Side-chain edits to a nanobody against a LigA subunit domain protein

The starting design is a nanobody (VHH) of 125 residues that rests all three binding loops, CDR1 to CDR3, against its target, an extradiol ring-cleavage dioxygenase LigAB LigA subunit domain-containing protein from Bacteria candidate phyla. Every structure and outcome here is computed, and none is measured in an assay.

Target sequence: MIRTSYPLNRILTAIARRHETKERLTDDDLAGHQLGEDERRALKAGDIVGLYQLGANPYLIRRVFRPRFPV

Starting nanobody sequence: QVQLQESGGGLVQPGGSLRLSCAASGFLIVFYNLSWVRQAPGEGREWVSYIGWHGGRTYYADSVKGRFTIARDNVKNTLYLLMDSLKSDDTAVYYCARVRDDSGYYDDIGGLDVWGQGTQVTVSS

Predicted starting complex, target first:
């Protein structure tokens, strides 16, 4: 039962297209996006498990939050 | 903490079949490449099979190709090894393991960073 979050995937796509990686997102990264409280919290915490459960694409999670994965 | 736990081992006759399971906790397998490795009594560890993360490729050691199938269920967070046409040479402790992101080879045991405790498979003759 995997849901999809268009707002999460839109933010993550934008960051991935800039070839950036982050441990967590900032308020500036989130500005102008319509996000639920849980989504905002997960992005600011770099919570890759929570993002997956909220419907973010695992390819995008791994591309953006590379520092959260072991080398 | 991150953990892998194997189950499903046991005693089976030659030609028989067995399914091993590997439950992950503390991480989601969807993000990782995974492998099965076995160790027979008095032998070194032998790589068995590998499955890439999120739609990734599968690879098998020549000794098991065509008889074993690696599979994953990202929803149940569980890795499987389906073993058919078992032989006495397949007797071993079977381990599942997580592959490090910097591993360059699918058969590289040195590239495995989380190991299960193992489950014994015995093929009686």
């Amino acid at each position: 039962m995997i849901r999809t979050s268009y707002p999460l995937n839109r933010i993550l796509t934008a960051i991935a297209r800039r070839h950036e990686t982050k441990e967590r997102l900032t308020d500036d990264d989130l500005a102008g996006h319509q996000l639920g409280e849980d989504e905002r919290r997960a992005l600011k915490a770099g919570d890759i498990v929570g993002l997956y459960q909220l419907g973010a694409n695992p390819y995008l999670i791994r591309r953006v939050f590379r520092p959260r994965f072991p080398v | 903490q991150v953990q892998l736990q194997e189950s499903g081992g046991g005693l089976v006759q030659p030609g028989g079949s067995l399914r091993l399971s590997c439950a992950a906790s503390g991480f989601l397998i969807v993000f990782y490449n995974l492998s099965w490795v076995r160790q027979a009594p008095g032998e070194g560890r032998e790589w068995v099979s590998y499955i890439g993360w999120h739609g990734g490729r599968t690879y098998y050691a020549d000794s098991v190709k065509g008889r074993f199938t690696i599979a994953r269920d990202n929803v149940k967070n569980t890795l499987y090894l389906l073993m058919d046409s078992l032989k006495s040479d397949d007797t071993a402790v079977y381990y599942c393991a997580r592959v490090r992101d910097d591993s360059g080879y699918y058969d590289d045991i040195g590239g495995l960073d989380v190991w299960g405790q193992g489950t014994q498979v015995t093929v009686s003759s």

Numbering is sequential along each chain and follows no antibody scheme. In CDR1, Leu28, Val30 and Phe31 cover a largely hydrophobic patch of target Val49, Tyr52, Pro58, Ile61 and Phe69, while Tyr32 meets target Pro70. In CDR2, Trp53 and His54 lie against target Pro58 and Tyr59. In CDR3, Asp101 forms salt bridges with target Arg62 and Arg66. Each trial edits the template, meaning the best nanobody so far, and is compared with it.

1. With lysine in place of Val30, serine in place of Phe31 and methionine in place of Arg98, is the nanobody predicted to bind less or more tightly? Less tightly. Val30 and Phe31 both cover target Tyr52 and Pro58, whereas Arg98 only grazes target Pro70. The variant cannot be placed reliably. Putting polar groups on a hydrophobic patch is a likely cause, though no edit is isolated.

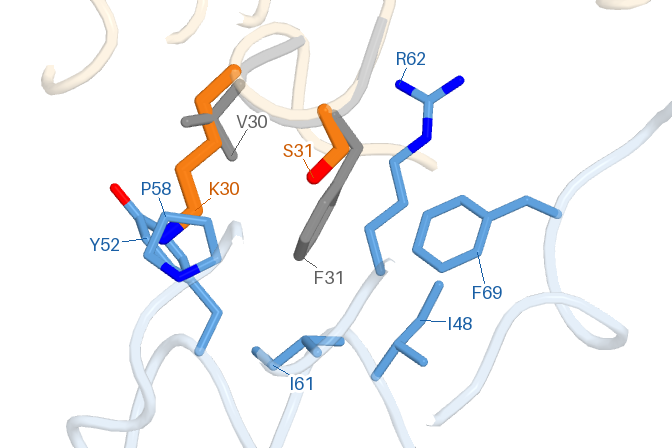
Serine in place of Phe31 and lysine in place of Val30, laid onto the earlier pose near target Tyr52 and Pro58, with old side chains gray, new ones orange and target residues blue. Only one of the repeated predictions is pictured each time, with dashes for its possible hydrogen bonds; a bond that most other predictions lack is treated as absent in the text.

2. Does a variant with phenylalanine in place of Tyr32, tyrosine in place of His54 and glycine in place of Tyr105 retain less predicted affinity? No, it holds far more and becomes the template. Tyr54 keeps the contacts with target Pro58 and Tyr59 and adds a hydrogen bond to Asn57. Phe32 stays on target Pro70, position 105 has no lasting contact either way, and Asp102 loosens from target Val71. The new bond may help, but the credit belongs to the edits as a group.

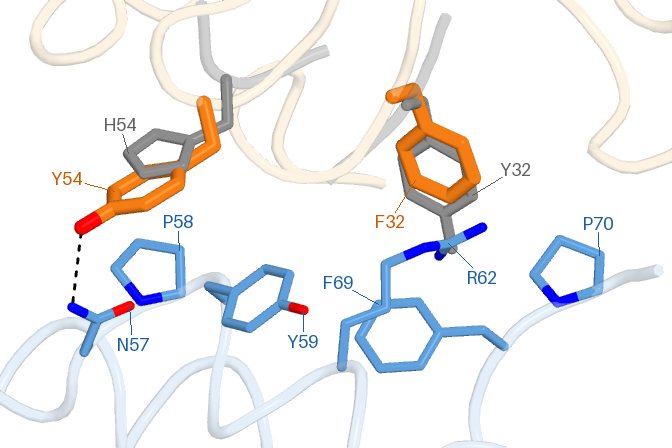
Tyrosine in place of His54 and phenylalanine in place of Tyr32, with target Asn57, Pro58, Tyr59 and Pro70.

3. Do alanine in place of Phe31, leucine in place of Phe32 and proline in place of Tyr54 hurt predicted binding? Yes, it suffers badly. The rings that meet target Pro58, Tyr59, Ile61, Phe69 and Pro70 disappear together, and no dependable pose remains. So much lost surface probably explains this, and proline may also distort CDR2.

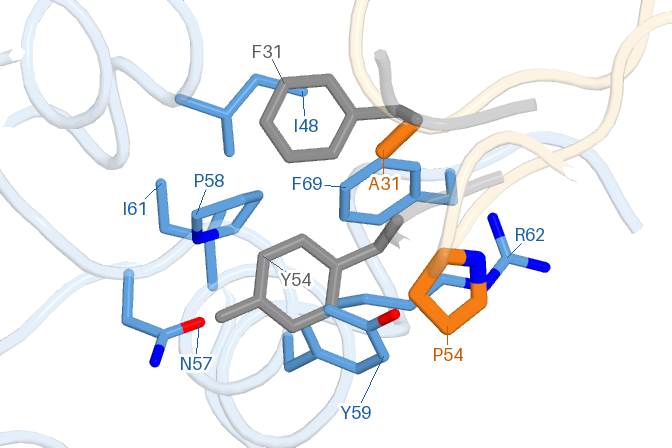
Alanine in place of Phe31 and proline in place of Tyr54, with target Asn57, Pro58, Ile61 and Phe69.

4. Would tyrosine in place of Phe32, threonine in place of Gly104 and tyrosine in place of Gly105 make modelled binding worse or better? Worse. Either ring at position 32 reaches target Pro70, and positions 104 and 105 make no steady contact before or after. Asp101, however, loses its salt bridge to target Arg66 and its contact with Val71. Replacing two flexible glycines may reshape CDR3, although the added hydroxyl at position 32 could also contribute.

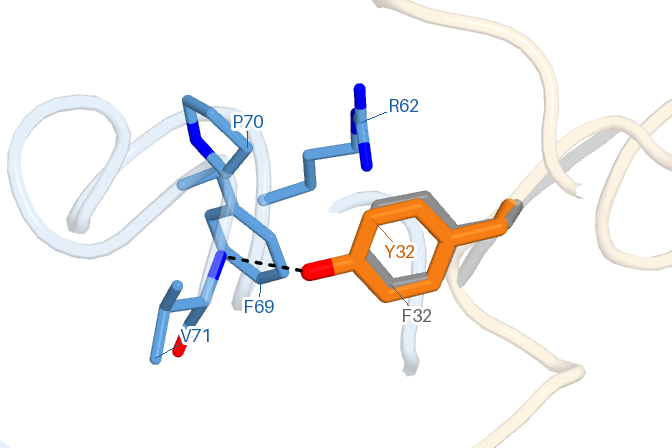
Tyrosine in place of Phe32, with target Arg62, Phe69, Pro70 and Val71.

5. Would histidine in place of Trp53, tyrosine in place of Asp101 and lysine in place of Asp102 improve on the template? No, the prediction is a setback. His53 keeps target Arg62 but gives up Pro58 and Tyr59. Tyr101 lies against target Arg62, Arg66 and Phe69 and hydrogen-bonds to the Arg62 backbone, but the salt bridges are gone. Lys102 meets target Arg66, and further contacts appear elsewhere. These gains seem not to repay a smaller ring and the loss of negative charge beside two arginines.

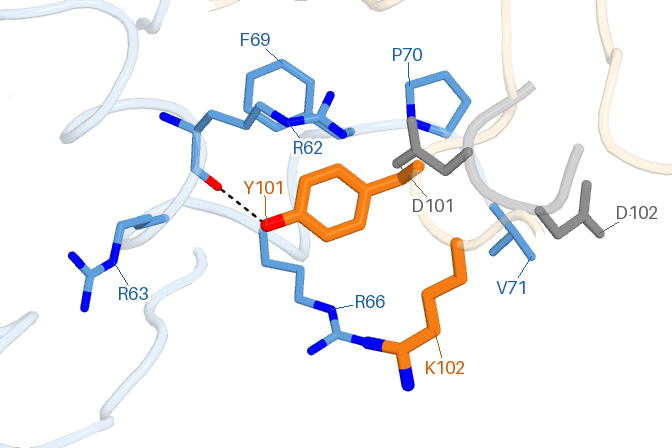
Tyrosine in place of Asp101 and lysine in place of Asp102, with target Arg62, Arg66 and Phe69.

6. With valine in place of Phe32, is the nanobody expected to bind less or more tightly? Far less tightly. Phenylalanine rests on target Pro70, while valine finds no steady partner. New contacts, from Phe31 to target Tyr52 and from Asp101 to target Pro70, do not compensate. Valine is probably too short, or the wrong shape, to stand in for the ring.

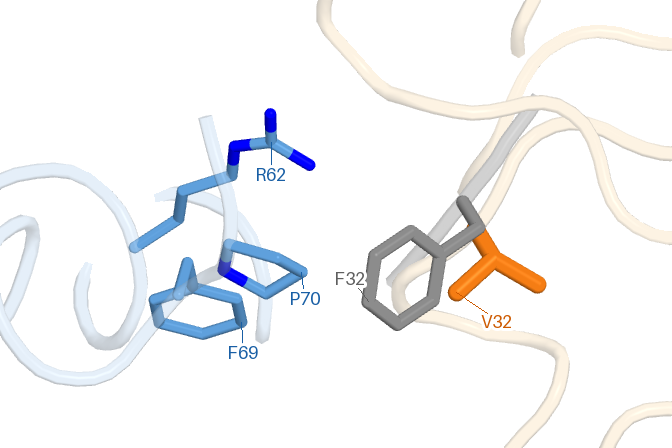
Valine in place of Phe32, with target Arg62, Phe69 and Pro70.

7. Does isoleucine in place of Phe32 leave less predicted affinity? Yes, far less. Isoleucine also fails to hold target Pro70, and Trp53 comes off target Pro58. Hydrophobicity alone appears insufficient at position 32. A flat aromatic face stacks well on proline, which these branched side chains cannot imitate.

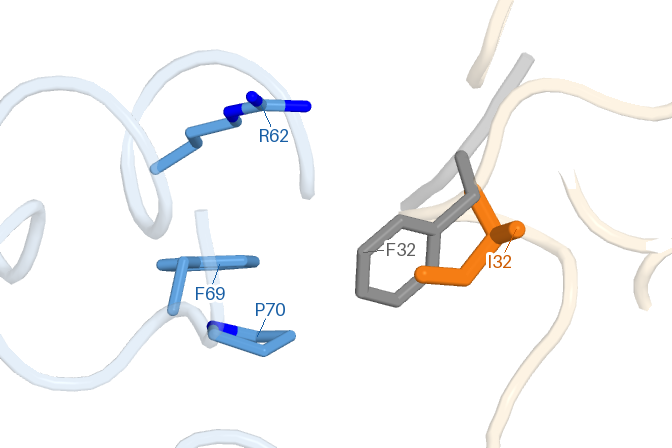
Isoleucine in place of Phe32, with target Arg62, Phe69 and Pro70.

8. Do isoleucine in place of Leu28, glutamine in place of Arg100 and glutamate in place of Asp102 harm computed binding? Yes, severely. Leu28 sits on target Val49 and Tyr52, while Arg100 and Asp102 merely brush target Val71. The variant has no trustworthy pose, and the contacts do not explain why such mild edits cost so much.

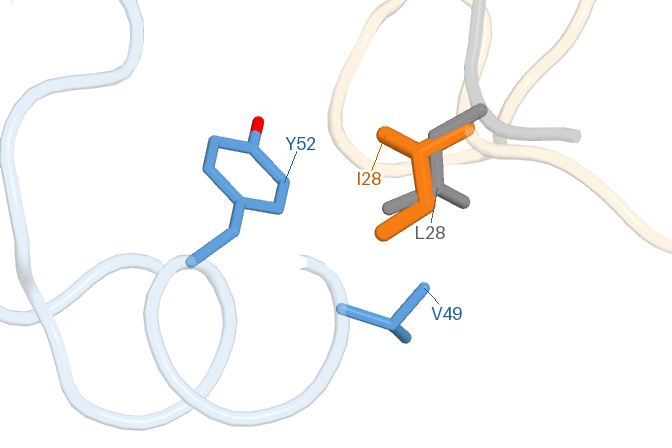
Isoleucine in place of Leu28, with target Val49 and Tyr52.

9. Would tyrosine in place of Phe31 make predicted binding worse or better? Worse. The ring keeps target Pro58, Ile61 and Phe69, adds contact with Ile48 and hydrogen-bonds to that residue's backbone, while its own backbone bonds to target Arg62. The contacts alone would suggest a gain. Perhaps stripping water from the hydroxyl in this hydrophobic site costs more than the bonds return.

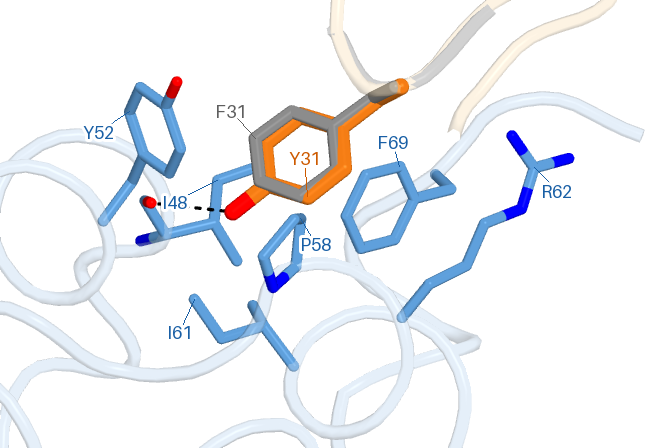
Tyrosine in place of Phe31, with target Ile48, Pro58, Ile61 and Phe69.

10. Would tyrosine in place of Trp53 improve on the template? Yes, it is a predicted improvement and is carried forward. Tyr53 keeps target Tyr59 and Arg62 while letting go of Pro58, and Phe31 now reaches target Ile48. The smaller ring may let neighbouring CDR1 settle more closely while remaining long enough to span its own two partners.

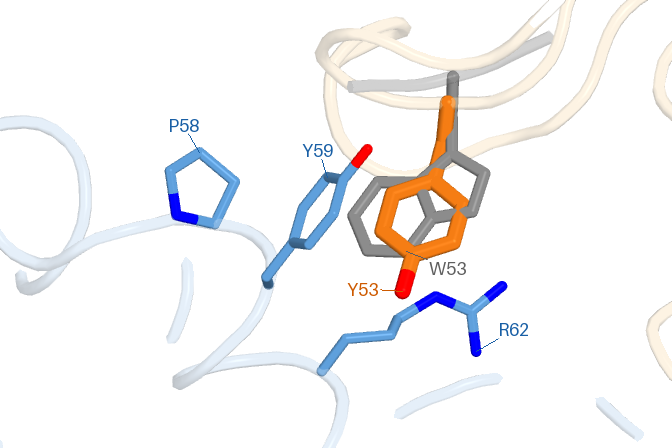
Tyrosine in place of Trp53, with target Pro58, Tyr59 and Arg62.

11. With tryptophan in place of Phe32, valine in place of Tyr54 and alanine in place of Asp101, is modelled binding weaker or stronger? Weaker. Trp32 touches target Phe69 as well as Pro70, and Val54 still meets target Pro58 and Tyr59. Ala101 contacts target Phe69 and bonds through its backbone to Arg66, but forfeits the salt bridges and the backbone bond with Val71. As in trial 5, the lost charge is a plausible cause that is not tested alone.

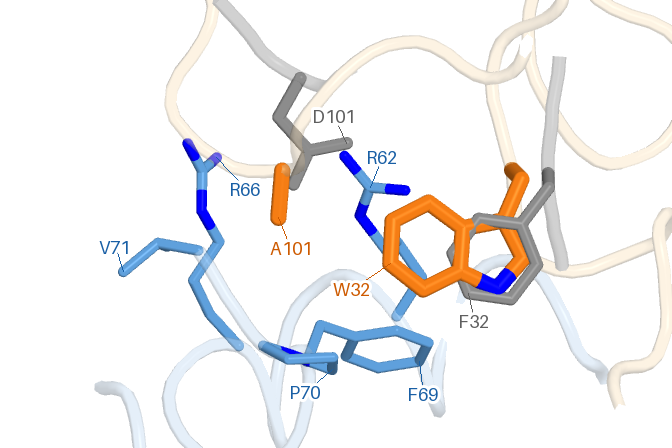
Alanine in place of Asp101 and tryptophan in place of Phe32, with target Arg62, Arg66, Phe69 and Pro70.

12. Does a variant with serine in place of Tyr53, histidine in place of Tyr54 and valine in place of Gly55 retain less predicted affinity? Yes, much less. The two tyrosines cover target Pro58, Tyr59 and Arg62, and Gly55 skims target Tyr59. No convincing pose emerges after the edits. CDR2 presumably misses its aromatic surface, and valine may strain a loop that glycine accommodates easily.

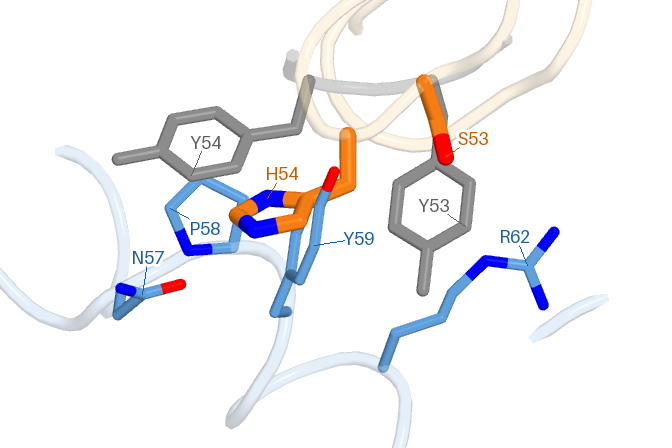
Histidine in place of Tyr54 and serine in place of Tyr53, laid onto the earlier pose near target Pro58, Tyr59 and Arg62.

13. Does leucine in place of Phe31 hurt expected binding? Yes, greatly. Phe31 nestles among target Ile48, Pro58, Ile61 and Phe69, with its backbone bonded to Arg62, whereas the leucine variant finds no reliable placement. With the rest of CDR1 unchanged, the smaller side chain probably cannot fill the ring's space.

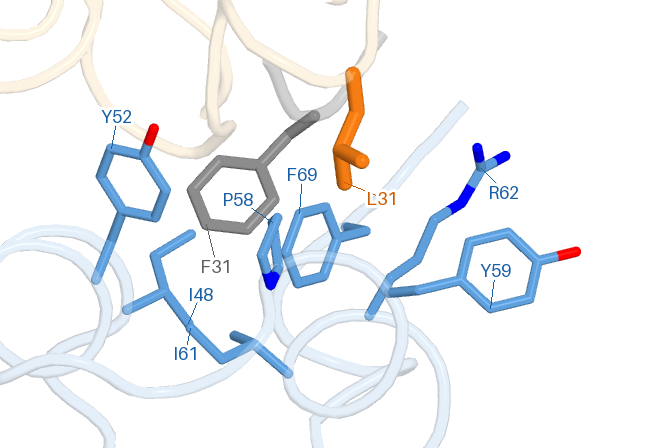
Leucine in place of Phe31, with target Ile48, Pro58, Ile61 and Phe69.

14. Would leucine in place of Phe31, arginine in place of Tyr53 and leucine in place of Asp101 make computed binding worse or better? Far worse. The pose is again uncertain. The edits remove the acid paired with target Arg62 and Arg66 and put a positive charge where Tyr53 meets target Arg62. Both look unfavorable, but Leu31 alone already causes a large loss, so their share is unknown.

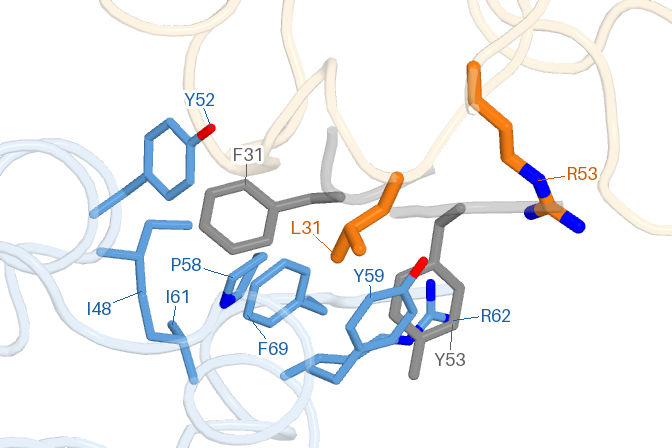
Leucine in place of Phe31 and arginine in place of Tyr53, with target Pro58, Tyr59, Ile61 and Arg62.

15. Would proline in place of Leu28 improve on the template? No, it is a large predicted setback. Leucine spans target Val49 and Tyr52, while proline here reaches only Val49. Proline is shorter and restricts the backbone, which may keep this version of the loop from closing the gap.

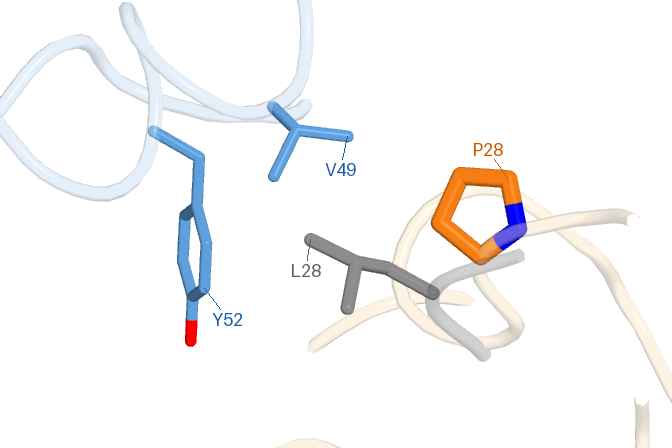
Proline in place of Leu28, with target Val49 and Tyr52.

16. With isoleucine in place of Val30, is the nanobody predicted to bind less or more tightly? Less tightly. Both side chains lie on target Tyr52 and Pro58, so the contacts offer no explanation. The extra carbon may crowd the loop as it currently sits.

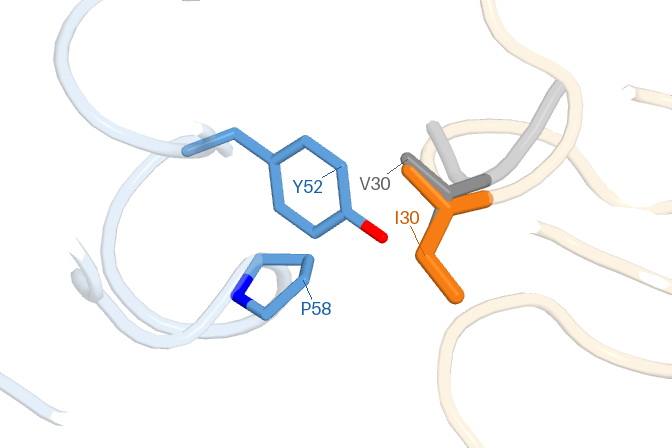
Isoleucine in place of Val30, with target Tyr52 and Pro58.

17. Do proline in place of Leu28, isoleucine in place of Val30 and leucine in place of Phe31 together leave less predicted affinity? No, the variant holds more and becomes the template, although each edit loses alone. The pose shifts. Pro28 reaches both target Val49 and Tyr52, and Ile30 keeps target Tyr52 and Pro58. Leu31 trades target Phe69 for Tyr52 and retains the ring's other contacts. Phe32 moves from target Pro70 to Ile48 and Val49, and Asn33 bonds to the backbone of target Phe69. Meanwhile, Tyr53 leaves target Tyr59 and Asp101 no longer rests on target Val71. The edits appear to accommodate one another, allowing a fit that none reaches singly.

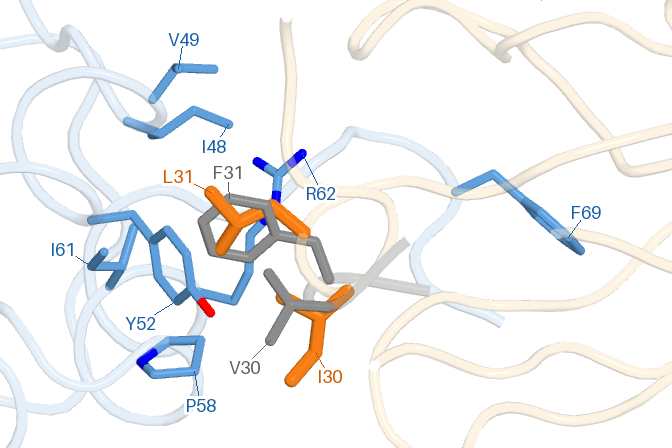
Leucine in place of Phe31 and isoleucine in place of Val30, with target Ile48, Tyr52, Pro58 and Ile61.

The best design overall carries the edits of trials 2, 10 and 17: Pro28, Ile30, Leu31, Phe32, Tyr53, Tyr54 and Gly105. It is predicted to bind far better than the starting design, with moderate confidence in the modelled interface.

Final nanobody sequence: QVQLQESGGGLVQPGGSLRLSCAASGFPIILFNLSWVRQAPGEGREWVSYIGYYGGRTYYADSVKGRFTIARDNVKNTLYLLMDSLKSDDTAVYYCARVRDDSGGYDDIGGLDVWGQGTQVTVSS

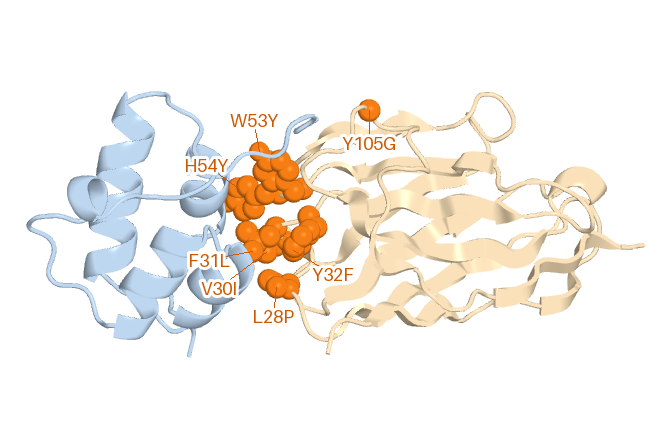
The whole final complex, with the target pale blue, the binder pale orange and side chains that differ from the start as orange spheres.

Against this target, the predictions favor a hydrophobic CDR1 covering the helical patch of target Ile48, Val49, Tyr52, Pro58 and Ile61. Binder positions 28, 30 and 31 act as a set: leucine, valine and phenylalanine serve, proline, isoleucine and leucine serve better, and each single step from the first set toward the second loses. Position 32 favors phenylalanine, though its alternatives are tested only before the pose shifts.

Around that core, the predictions favor tyrosines at binder positions 53 and 54, the first against target Arg62, Pro67 and Pro70 and the second against target Tyr59. They also support keeping Asp101 paired with target Arg62, although it is only ever replaced alongside other edits. The target's terminal loop is held at Phe69 by binder Asn33, Tyr50 and Tyr106, and at Val71 by the binder's own Tyr59, none of which is edited.

The predictions discourage polar side chains on the hydrophobic patch, branched aliphatic residues at position 32, and combinations that strip the tyrosines from CDR2 or the charge from position 101. They also warn against judging an edit by its added contacts alone, or apart from its neighbours in the loop.